Engineer: The target is a MucR family transcriptional regulator from Alphaproteobacteria: MSEEAGRNENLITLTADIVAAHVTNNKVEVGDIPRLIGSVYDALASVGQPGKPEQQAPVPAVSIRASIKPDYIVCLEDGKKLKMLKRHLMTHYQMTPDQYRAKWGLPADYPMVAPNYAEQRRELAKKIGLGRQPTVRRGRGKRKKLSIAT

The starting design is a 94-residue minibinder: DFYRIKKIEIKISEDVYYIIYIMKDEETGLYDVDSQMFTKKDKKPYNNELEPPIFASESKAYLYVAFFIKEALKYGDDFEKVEEKAKELYKKNQ

Co-folded model of the target and the binder:
């Protein structure tokens, strides 16, 4: 058994043990688990080994909590700030939201649209009467319809 | 729920083509247009993800797409120019 292959198997096993012990005794959000795994593995890999490690498994561009802001969501694949994550994933990664959540260990309710942008879209639709156009037989006049400027 | 309702493919040249989606947001009733440019040298498409165009109706989304196609045939792989001109034509025809 090569020294390097045995060391890698030991590091993976130790990483799993440390992470399992940590989450048993601490509250860790599911979305943070991939980052925790990477951090523990990197720490162990650097102990007693002055050489640089080879390229690691992908690390999220930002922490999961930092990825959700009122006006944008940061894509963990590439760090890009987006208003609508689902469209980005489908176009650039051919990845569904469920696949993305599974890959990064995200909660099931992890948003695919920035919160304020979702609200802005709802307000725009209300302003122009989309989704449900009431049939106003006895209205006092035509309801104004506003065009959306892009 | 947010999904694609129409796909339009346009070959501009041997090296450049576009795939244009009209998408509907069932929650709001709004329509979005996602124009994706593909070139020989890039594996990933180019598109506008920050300020995608939004429309009140499917027919308005189609009108914008018609202008986008017209400008894409003229300006080729200059996506920013194509989009700028398509938006100008759309605004003038409202």
């Amino acid at each position: 058994m090569s020294e390097e292959a045995g060391r890698n198997e030991n590091l993976i096993t130790l990483t799993a043990d440390i992470v399992a012990a940590h989450v048993t005794n601490n509250k860790v959000e599911v979305g943070d688990i991939p980052r925790l795994i990477g951090s523990v593995y990197d720490a162990l890999a650097s102990v007693g080994q002055p050489g640089k490690p080879e390229q690691q498994a992908p690390v999220p561009a930002v922490s999961i909590r930092a990825s959700i802001k009122p006006d944008y969501i940061v894509c963990l694949e590439d760090g890009k700030k987006l208003k609508m994550l689902k469209r980005h994933l489908m176009t650039h990664y051919q990845m569904t939201p469920d696949q993305y959540r599974a890959k990064w260990g995200l909660p099931a309710d992890y948003p695919m649209v920035a919160p304020n942008y979702a609200e802005q879209r709802r307000e725009l639709a209300k302003k122009i009467g989309l989704g449900r156009q009431p049939t106003v037989r006895r209205g006092r006049g035509k309801r104004k319809k506003l065009s959306i400027a892009t | 729920d947010f999904y694609r309702i129409k796909k339009i493919e346009i070959k501009i040249s041997e090296d450049v083509y576009y795939i244009i989606y009209i998408m509907k947001d069932e929650e709001t009733g709004l329509y979005d247009v996602d124009s994706q440019m593909f070139t020989k040298k890039d594996k990933k498409p180019y598109n506008n993800e920050l300020e995608p165009p939004i429309f009140a109706s499917e027919s308005k989304a189609y009108l914008y797409v018609a202008f986008f196609i017209k400008e894409a045939l003229k300006y080729g792989d200059d996506f920013e120019k194509v989009e700028e001109k398509a938006k100008e034509l759309y605004k003038k025809n409202q």

How does it sit?

Analyst: Its strands and loops lie against a basic, partly helical surface. Binder Asp25 and Asp32 pair with target Arg121, and binder Asp34 with target Arg87, while binder Phe2 and Leu30 supply hydrophobic packing. All structures and binding effects here come from assessing computer-modelled interfaces, not from measurement.

Engineer: Binder Gly29 grazes target Leu130 and Gly131. Binder Glu49 pairs with target Lys80, packs against Leu82 and hydrogen-bonds to His88 and His92. Does Gly29Tyr with Glu49Gln reduce affinity?

Analyst: Yes, predicted affinity falls sharply, and no reliable binding arrangement emerges. Lost charge or added bulk could be responsible. The starting design remains the parent.

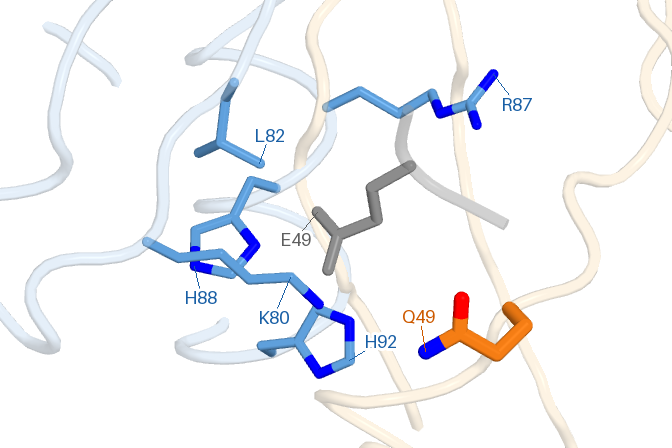
Glu49Gln overlaid on the parent's pose near target Lys80, His88 and His92, with the old side chain gray, the new orange and target residues blue. Throughout, dashed lines are the polar contacts of just the one model drawn; the description keeps to bonds found in a majority of the models.

Engineer: Binder Gln36 packs against and hydrogen-bonds to target Thr91, and binder Ala56 touches target Ile148. Would a Gln36Leu, Ala56Pro variant beat the parent?

Analyst: Most likely, yes; it is predicted to bind better and becomes the parent. Both packing contacts survive without that hydrogen bond. Leucine may suit threonine's methyl group, or proline may stiffen the loop.

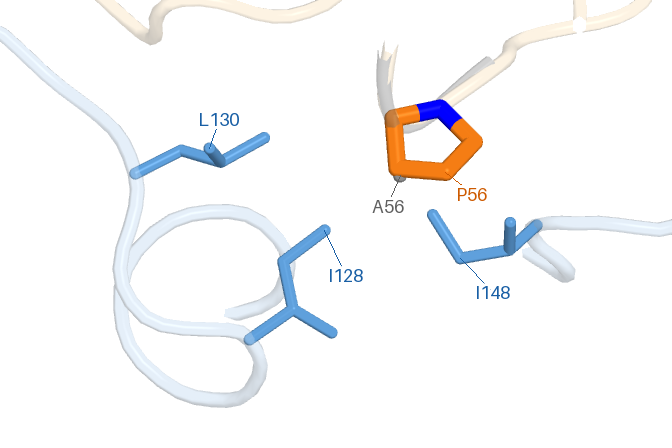
Ala56Pro with target Ile128, Leu130 and Ile148.

Engineer: Binder Glu27, in a loop, forms a salt bridge with target Arg122. What's Glu27Leu likely to do to binding?

Analyst: Likely diminish it. Leucine finds no lasting partner, and binder Asp1 also loses target Lys86. The missing charge pair is a plausible cause.

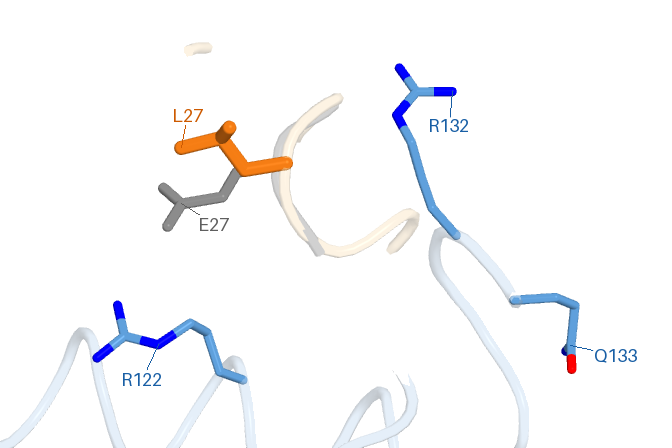
Glu27Leu with target Arg122, Arg132 and Gln133.

Engineer: Binder Asp32, on the third strand, pairs with target Arg121. Characterise the effect of Asp32Gln.

Analyst: Strongly unfavourable: predicted binding suffers, and the complex cannot be placed with confidence. Glutamine is longer and neutral, which suggests that arginine needs a compact acid here.

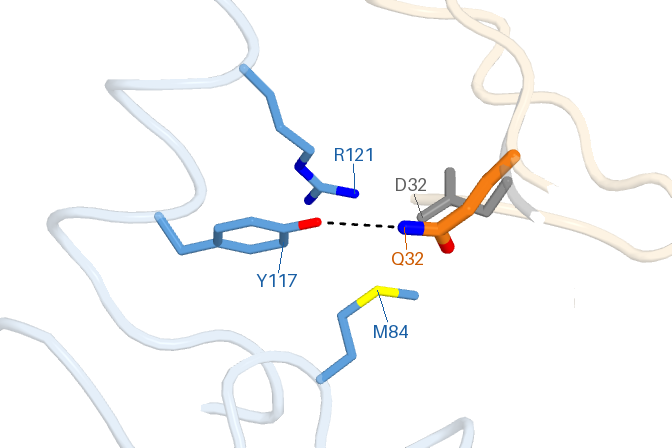
Asp32Gln with target Met84, Tyr117 and Arg121.

Engineer: Binder Arg4 lies against target Met90 and hydrogen-bonds to Thr91; binder Tyr90 touches target Ala149. Is Arg4Pro with Tyr90Met harmful or helpful?

Analyst: Harmful, the predictions say. Proline keeps the packing but loses the hydrogen bond, and it generally suits strands poorly. The new methionine makes no stable contact, so either mutation could matter.

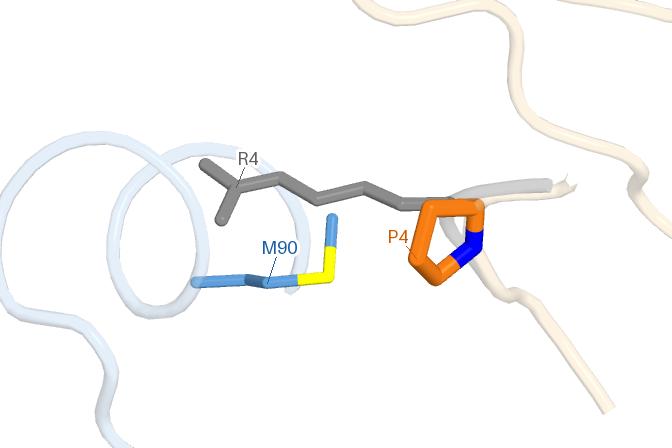
Arg4Pro beside target Met90, with the old binder overlaid on the new pose.

Engineer: Binder Leu50 brushes target Lys81 and Lys83, and binder Lys91 brushes target Ala149 and Thr150. Does Leu50Ala with Lys91Leu reduce affinity?

Analyst: No, predicted affinity seems steady, so the parent stays. Alanine still grazes Lys83, and the new leucine holds nothing. Both old contacts probably contribute little.

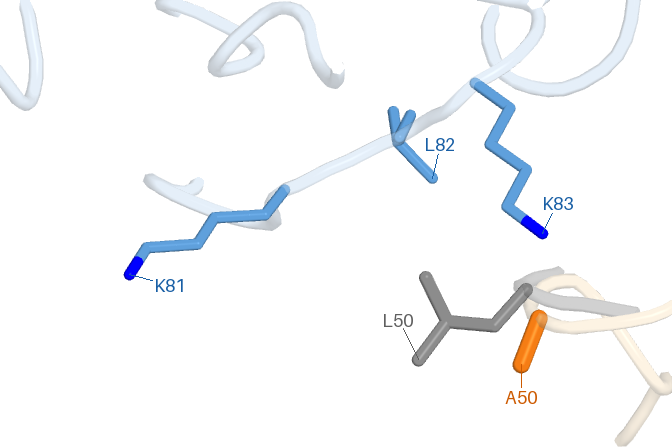
Leu50Ala with target Lys81, Leu82 and Lys83.

Engineer: Binder Thr28 rests on target Arg121 and Arg122, with a backbone hydrogen bond to Gly131. Binder Lys44 skims target His92 and Tyr93. Would Thr28Ser with Lys44Tyr beat the parent?

Analyst: Probably not; it is predicted to fall far short, with no dependable docking. Serine lacks a methyl that may pack against the arginines, but the tyrosine could also be responsible.

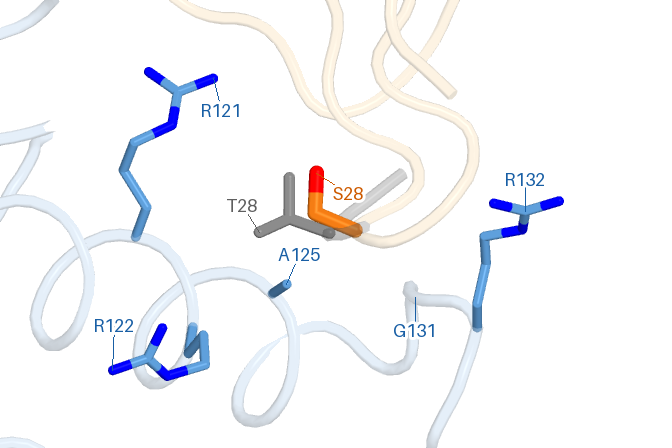
Thr28Ser overlaid on the parent's pose near target Arg121, Arg122 and Gly131.

Engineer: Binder Pro52 sits against target Arg87, while binder Lys70, in the first helix, has no regular target partner. What's Pro52Leu with Lys70Leu likely to do?

Analyst: Likely enhance binding, and this variant becomes the parent. Leu52 still meets Arg87, perhaps covering its hydrocarbon stem better. Leu70 stays off the interface, though an indirect contribution is possible.

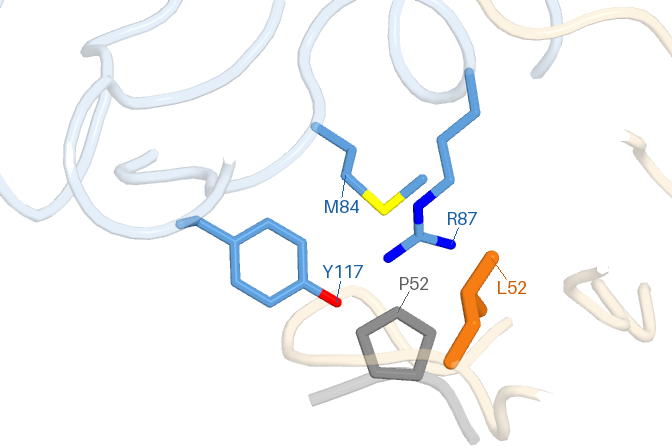
Pro52Leu with target Met84, Arg87 and Tyr117.

Engineer: Binder Glu51 packs against target Lys83 and forms a salt bridge with it. Characterise Glu51Asn.

Analyst: Unfavourable: modelled binding suffers. Asparagine hardly reaches the lysine, suggesting that this loop position needs glutamate's charge, its length or both.

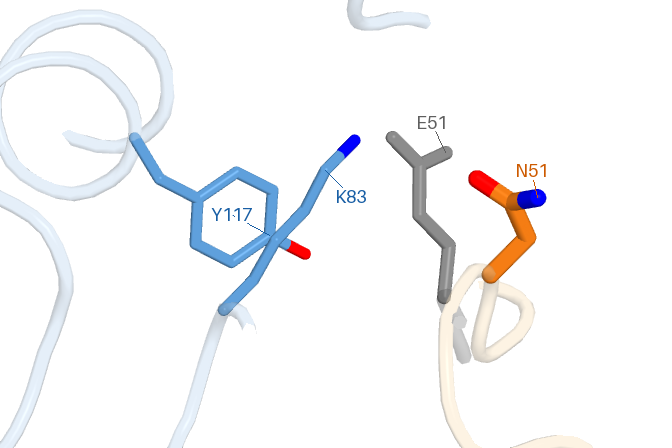
Glu51Asn with target Lys83 and Tyr117.

Engineer: Binder Leu30, on the third strand, nestles against target Arg121, Leu124 and Ala125. Is Leu30Val harmful or helpful?

Analyst: Very harmful, by prediction. Valine touches the same residues, but binder Glu27 loses target Arg122 and binder Thr28 leaves target Arg121. The shorter side chain may seat that neighbouring loop differently.

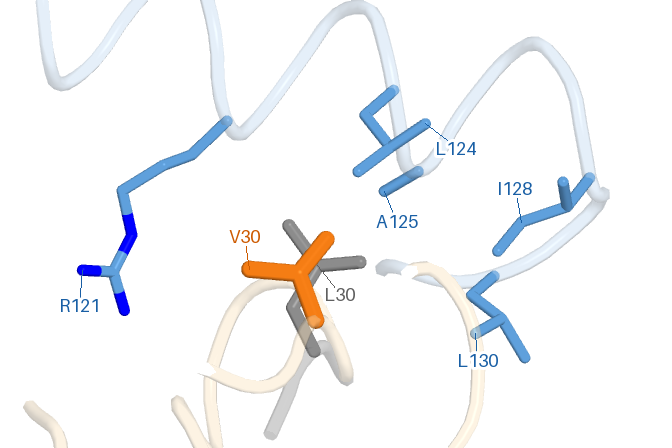
Leu30Val with target Arg121, Leu124 and Ala125.

Engineer: Binder Glu49 now pairs with target Lys80 and hydrogen-bonds to Arg87 and His88. Binder Pro56 grazes target Ile128 and Leu130. Does Glu49His with Pro56Val reduce affinity?

Analyst: Yes, computed affinity drops steeply. Histidine contacts target Lys81, Leu82 and Lys83 instead, and valine packs against Ile128. Binder Phe2 and Arg4 also lose contacts, so the interface may have shifted.

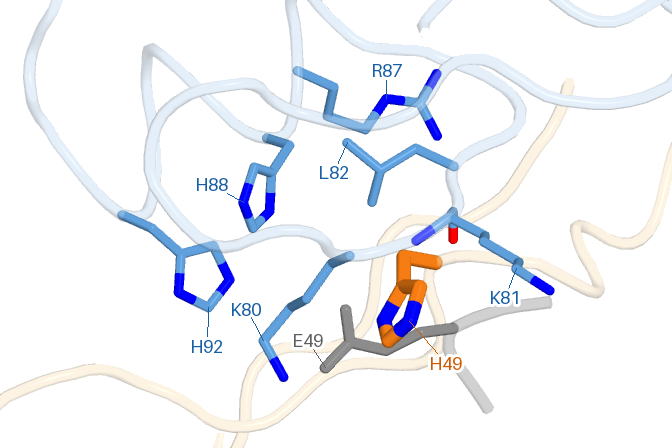
Glu49His with target Lys80, Lys81, Leu82 and His88.

Engineer: Those same two binder residues, Arg4 and Glu49, hydrogen-bond in the parent to target Thr91 and His88 respectively. Would Arg4Gln with Glu49Asp beat it?

Analyst: Probably not; predicted binding is much weaker. Aspartate keeps the salt bridge to target Lys80, but both hydrogen bonds disappear, as do those from binder Asn47 and Asn48. Reach may matter alongside charge, though neither mutation is isolated.

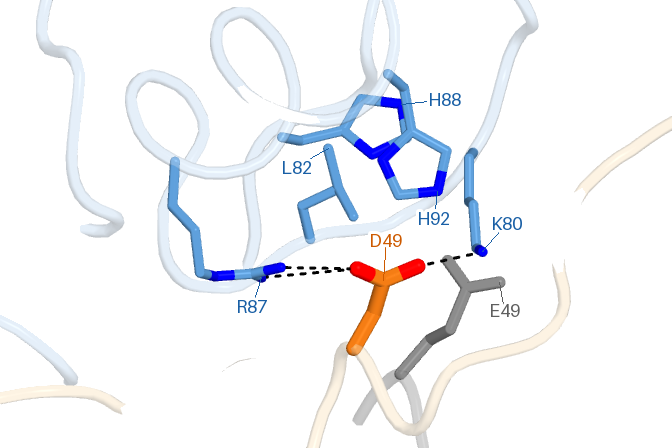
Glu49Asp with target Lys80, Leu82, Arg87 and His88.

Engineer: Binder Glu27 and Glu49 pair with target Arg122 and Lys80. What's Glu27His with Glu49Arg likely to do?

Analyst: Likely diminish binding severely; no convincing complex forms. Both acids are gone, and the new arginine probably repels this basic surface.

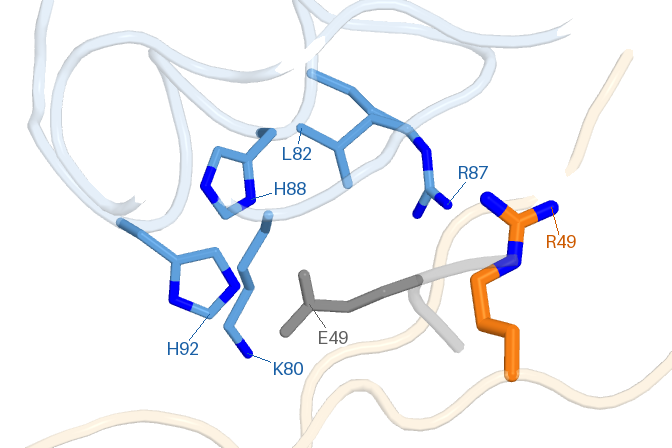
Glu49Arg overlaid on the parent's pose near target Lys80, Arg87 and His88.

Engineer: Binder Phe2, on the first strand, packs against target Met84, Val113 and Arg121, with a backbone hydrogen bond to Lys86. Characterise Phe2Tyr.

Analyst: Favourable: predicted binding improves, making this the parent. Tyrosine keeps Met84 and Val113 and adds hydrogen bonds to the backbone of target Lys86 and Arg87. Its hydroxyl probably anchors the ring.

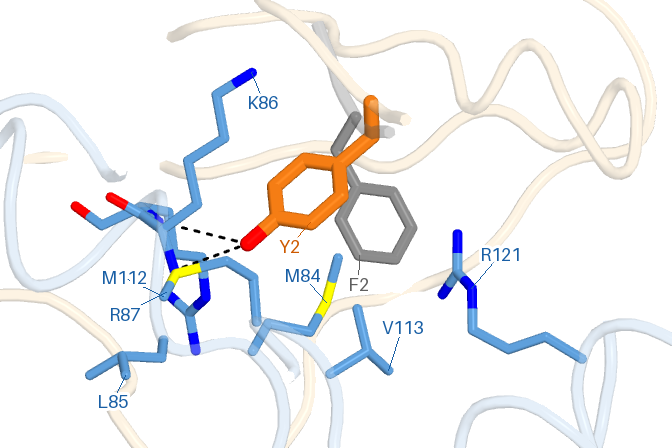
Phe2Tyr with target Met84, Lys86, Arg87 and Val113.

Engineer: Binder Arg4 still contacts target Met90 and Thr91, and binder Leu30 contacts target Arg121, Leu124 and Ala125. Is Arg4Met with Leu30Gln harmful or helpful?

Analyst: Very harmful in the model, which finds no trustworthy arrangement. Methionine cannot replace arginine's hydrogen bonding, and glutamine puts a polar group on a greasy patch. Either could explain it.

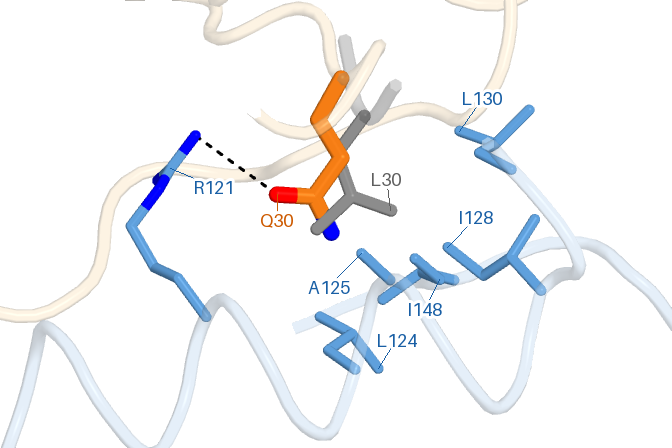
Leu30Gln with target Arg121, Leu124 and Ala125.

Engineer: Binder Glu51 pairs with target Lys83. Binder Ile54 packs against target Leu124 and Leu146 and shares a backbone hydrogen bond with Ala149. Does Glu51Thr with Ile54Leu reduce affinity?

Analyst: Yes, predicted affinity decreases greatly. Threonine only brushes target Arg87, and leucine trades Leu146 and Ala149 for Arg121. Binder Glu49 also loses target Lys80. The broken salt bridges probably contribute, as may the repacking.

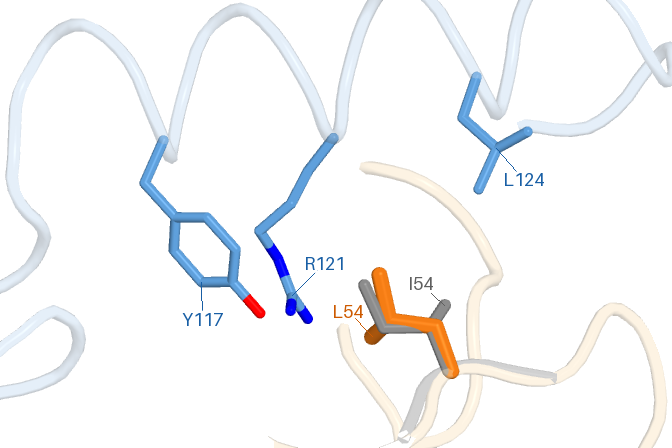
Ile54Leu with target Tyr117, Arg121 and Leu124, the old binder overlaid on the new pose.

Engineer: Binder Leu50 lightly touches target Lys83 and Arg87, and binder Lys60 rests on target Thr150. Would Leu50His with Lys60Asn beat the parent?

Analyst: Most likely, yes; predicted binding improves, and both are kept. His50 makes a backbone hydrogen bond with target Arg87, while Asn60 has no persistent contact. That bond or the reduced positive charge might help.

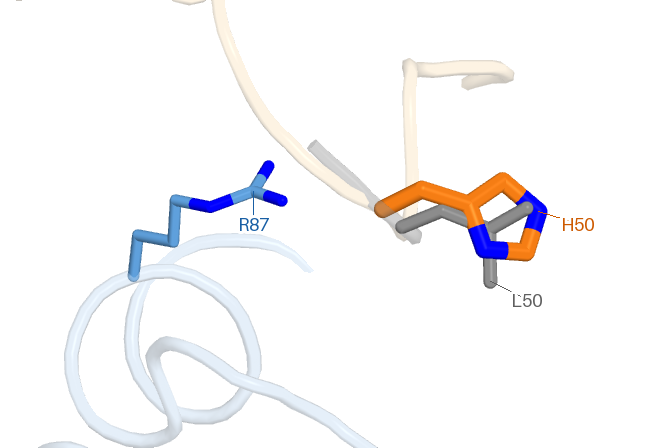
Leu50His with target Arg87.

Engineer: Which design comes out best overall?

Analyst: That variant, carrying Phe2Tyr, Gln36Leu, Leu50His, Pro52Leu, Ala56Pro, Lys60Asn and Lys70Leu. It is predicted to bind far better than the start, with a confidently modelled interface: DYYRIKKIEIKISEDVYYIIYIMKDEETGLYDVDSLMFTKKDKKPYNNEHELPIFPSESNAYLYVAFFILEALKYGDDFEKVEEKAKELYKKNQ

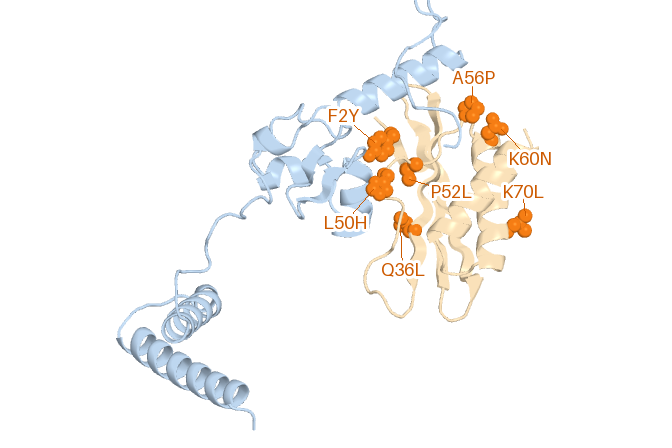
The final complex, target pale blue and binder pale orange, with side chains that differ from the start as orange spheres.

Engineer: What does this target want from a binder?

Analyst: The predictions favor acids facing its basic residues: binder Asp32 at target Arg121, Glu27 at Arg122, and Glu51 at Lys83. Every variant replacing binder Glu49, the partner of target Lys80, fares far worse, though each carries a second mutation.

They also favor binder Tyr2 for packing and backbone hydrogen bonds, and binder Leu30 against target Leu124 and Ala125. Evidence for binder Leu36, His50, Leu52 and Pro56, and for retaining Arg4, Thr28 and Ile54, comes only from paired mutations.

They argue against neutralising or reversing those interface acids, and against assuming that similar side chains are interchangeable: even valine for leucine at binder position 30 carries a large predicted cost.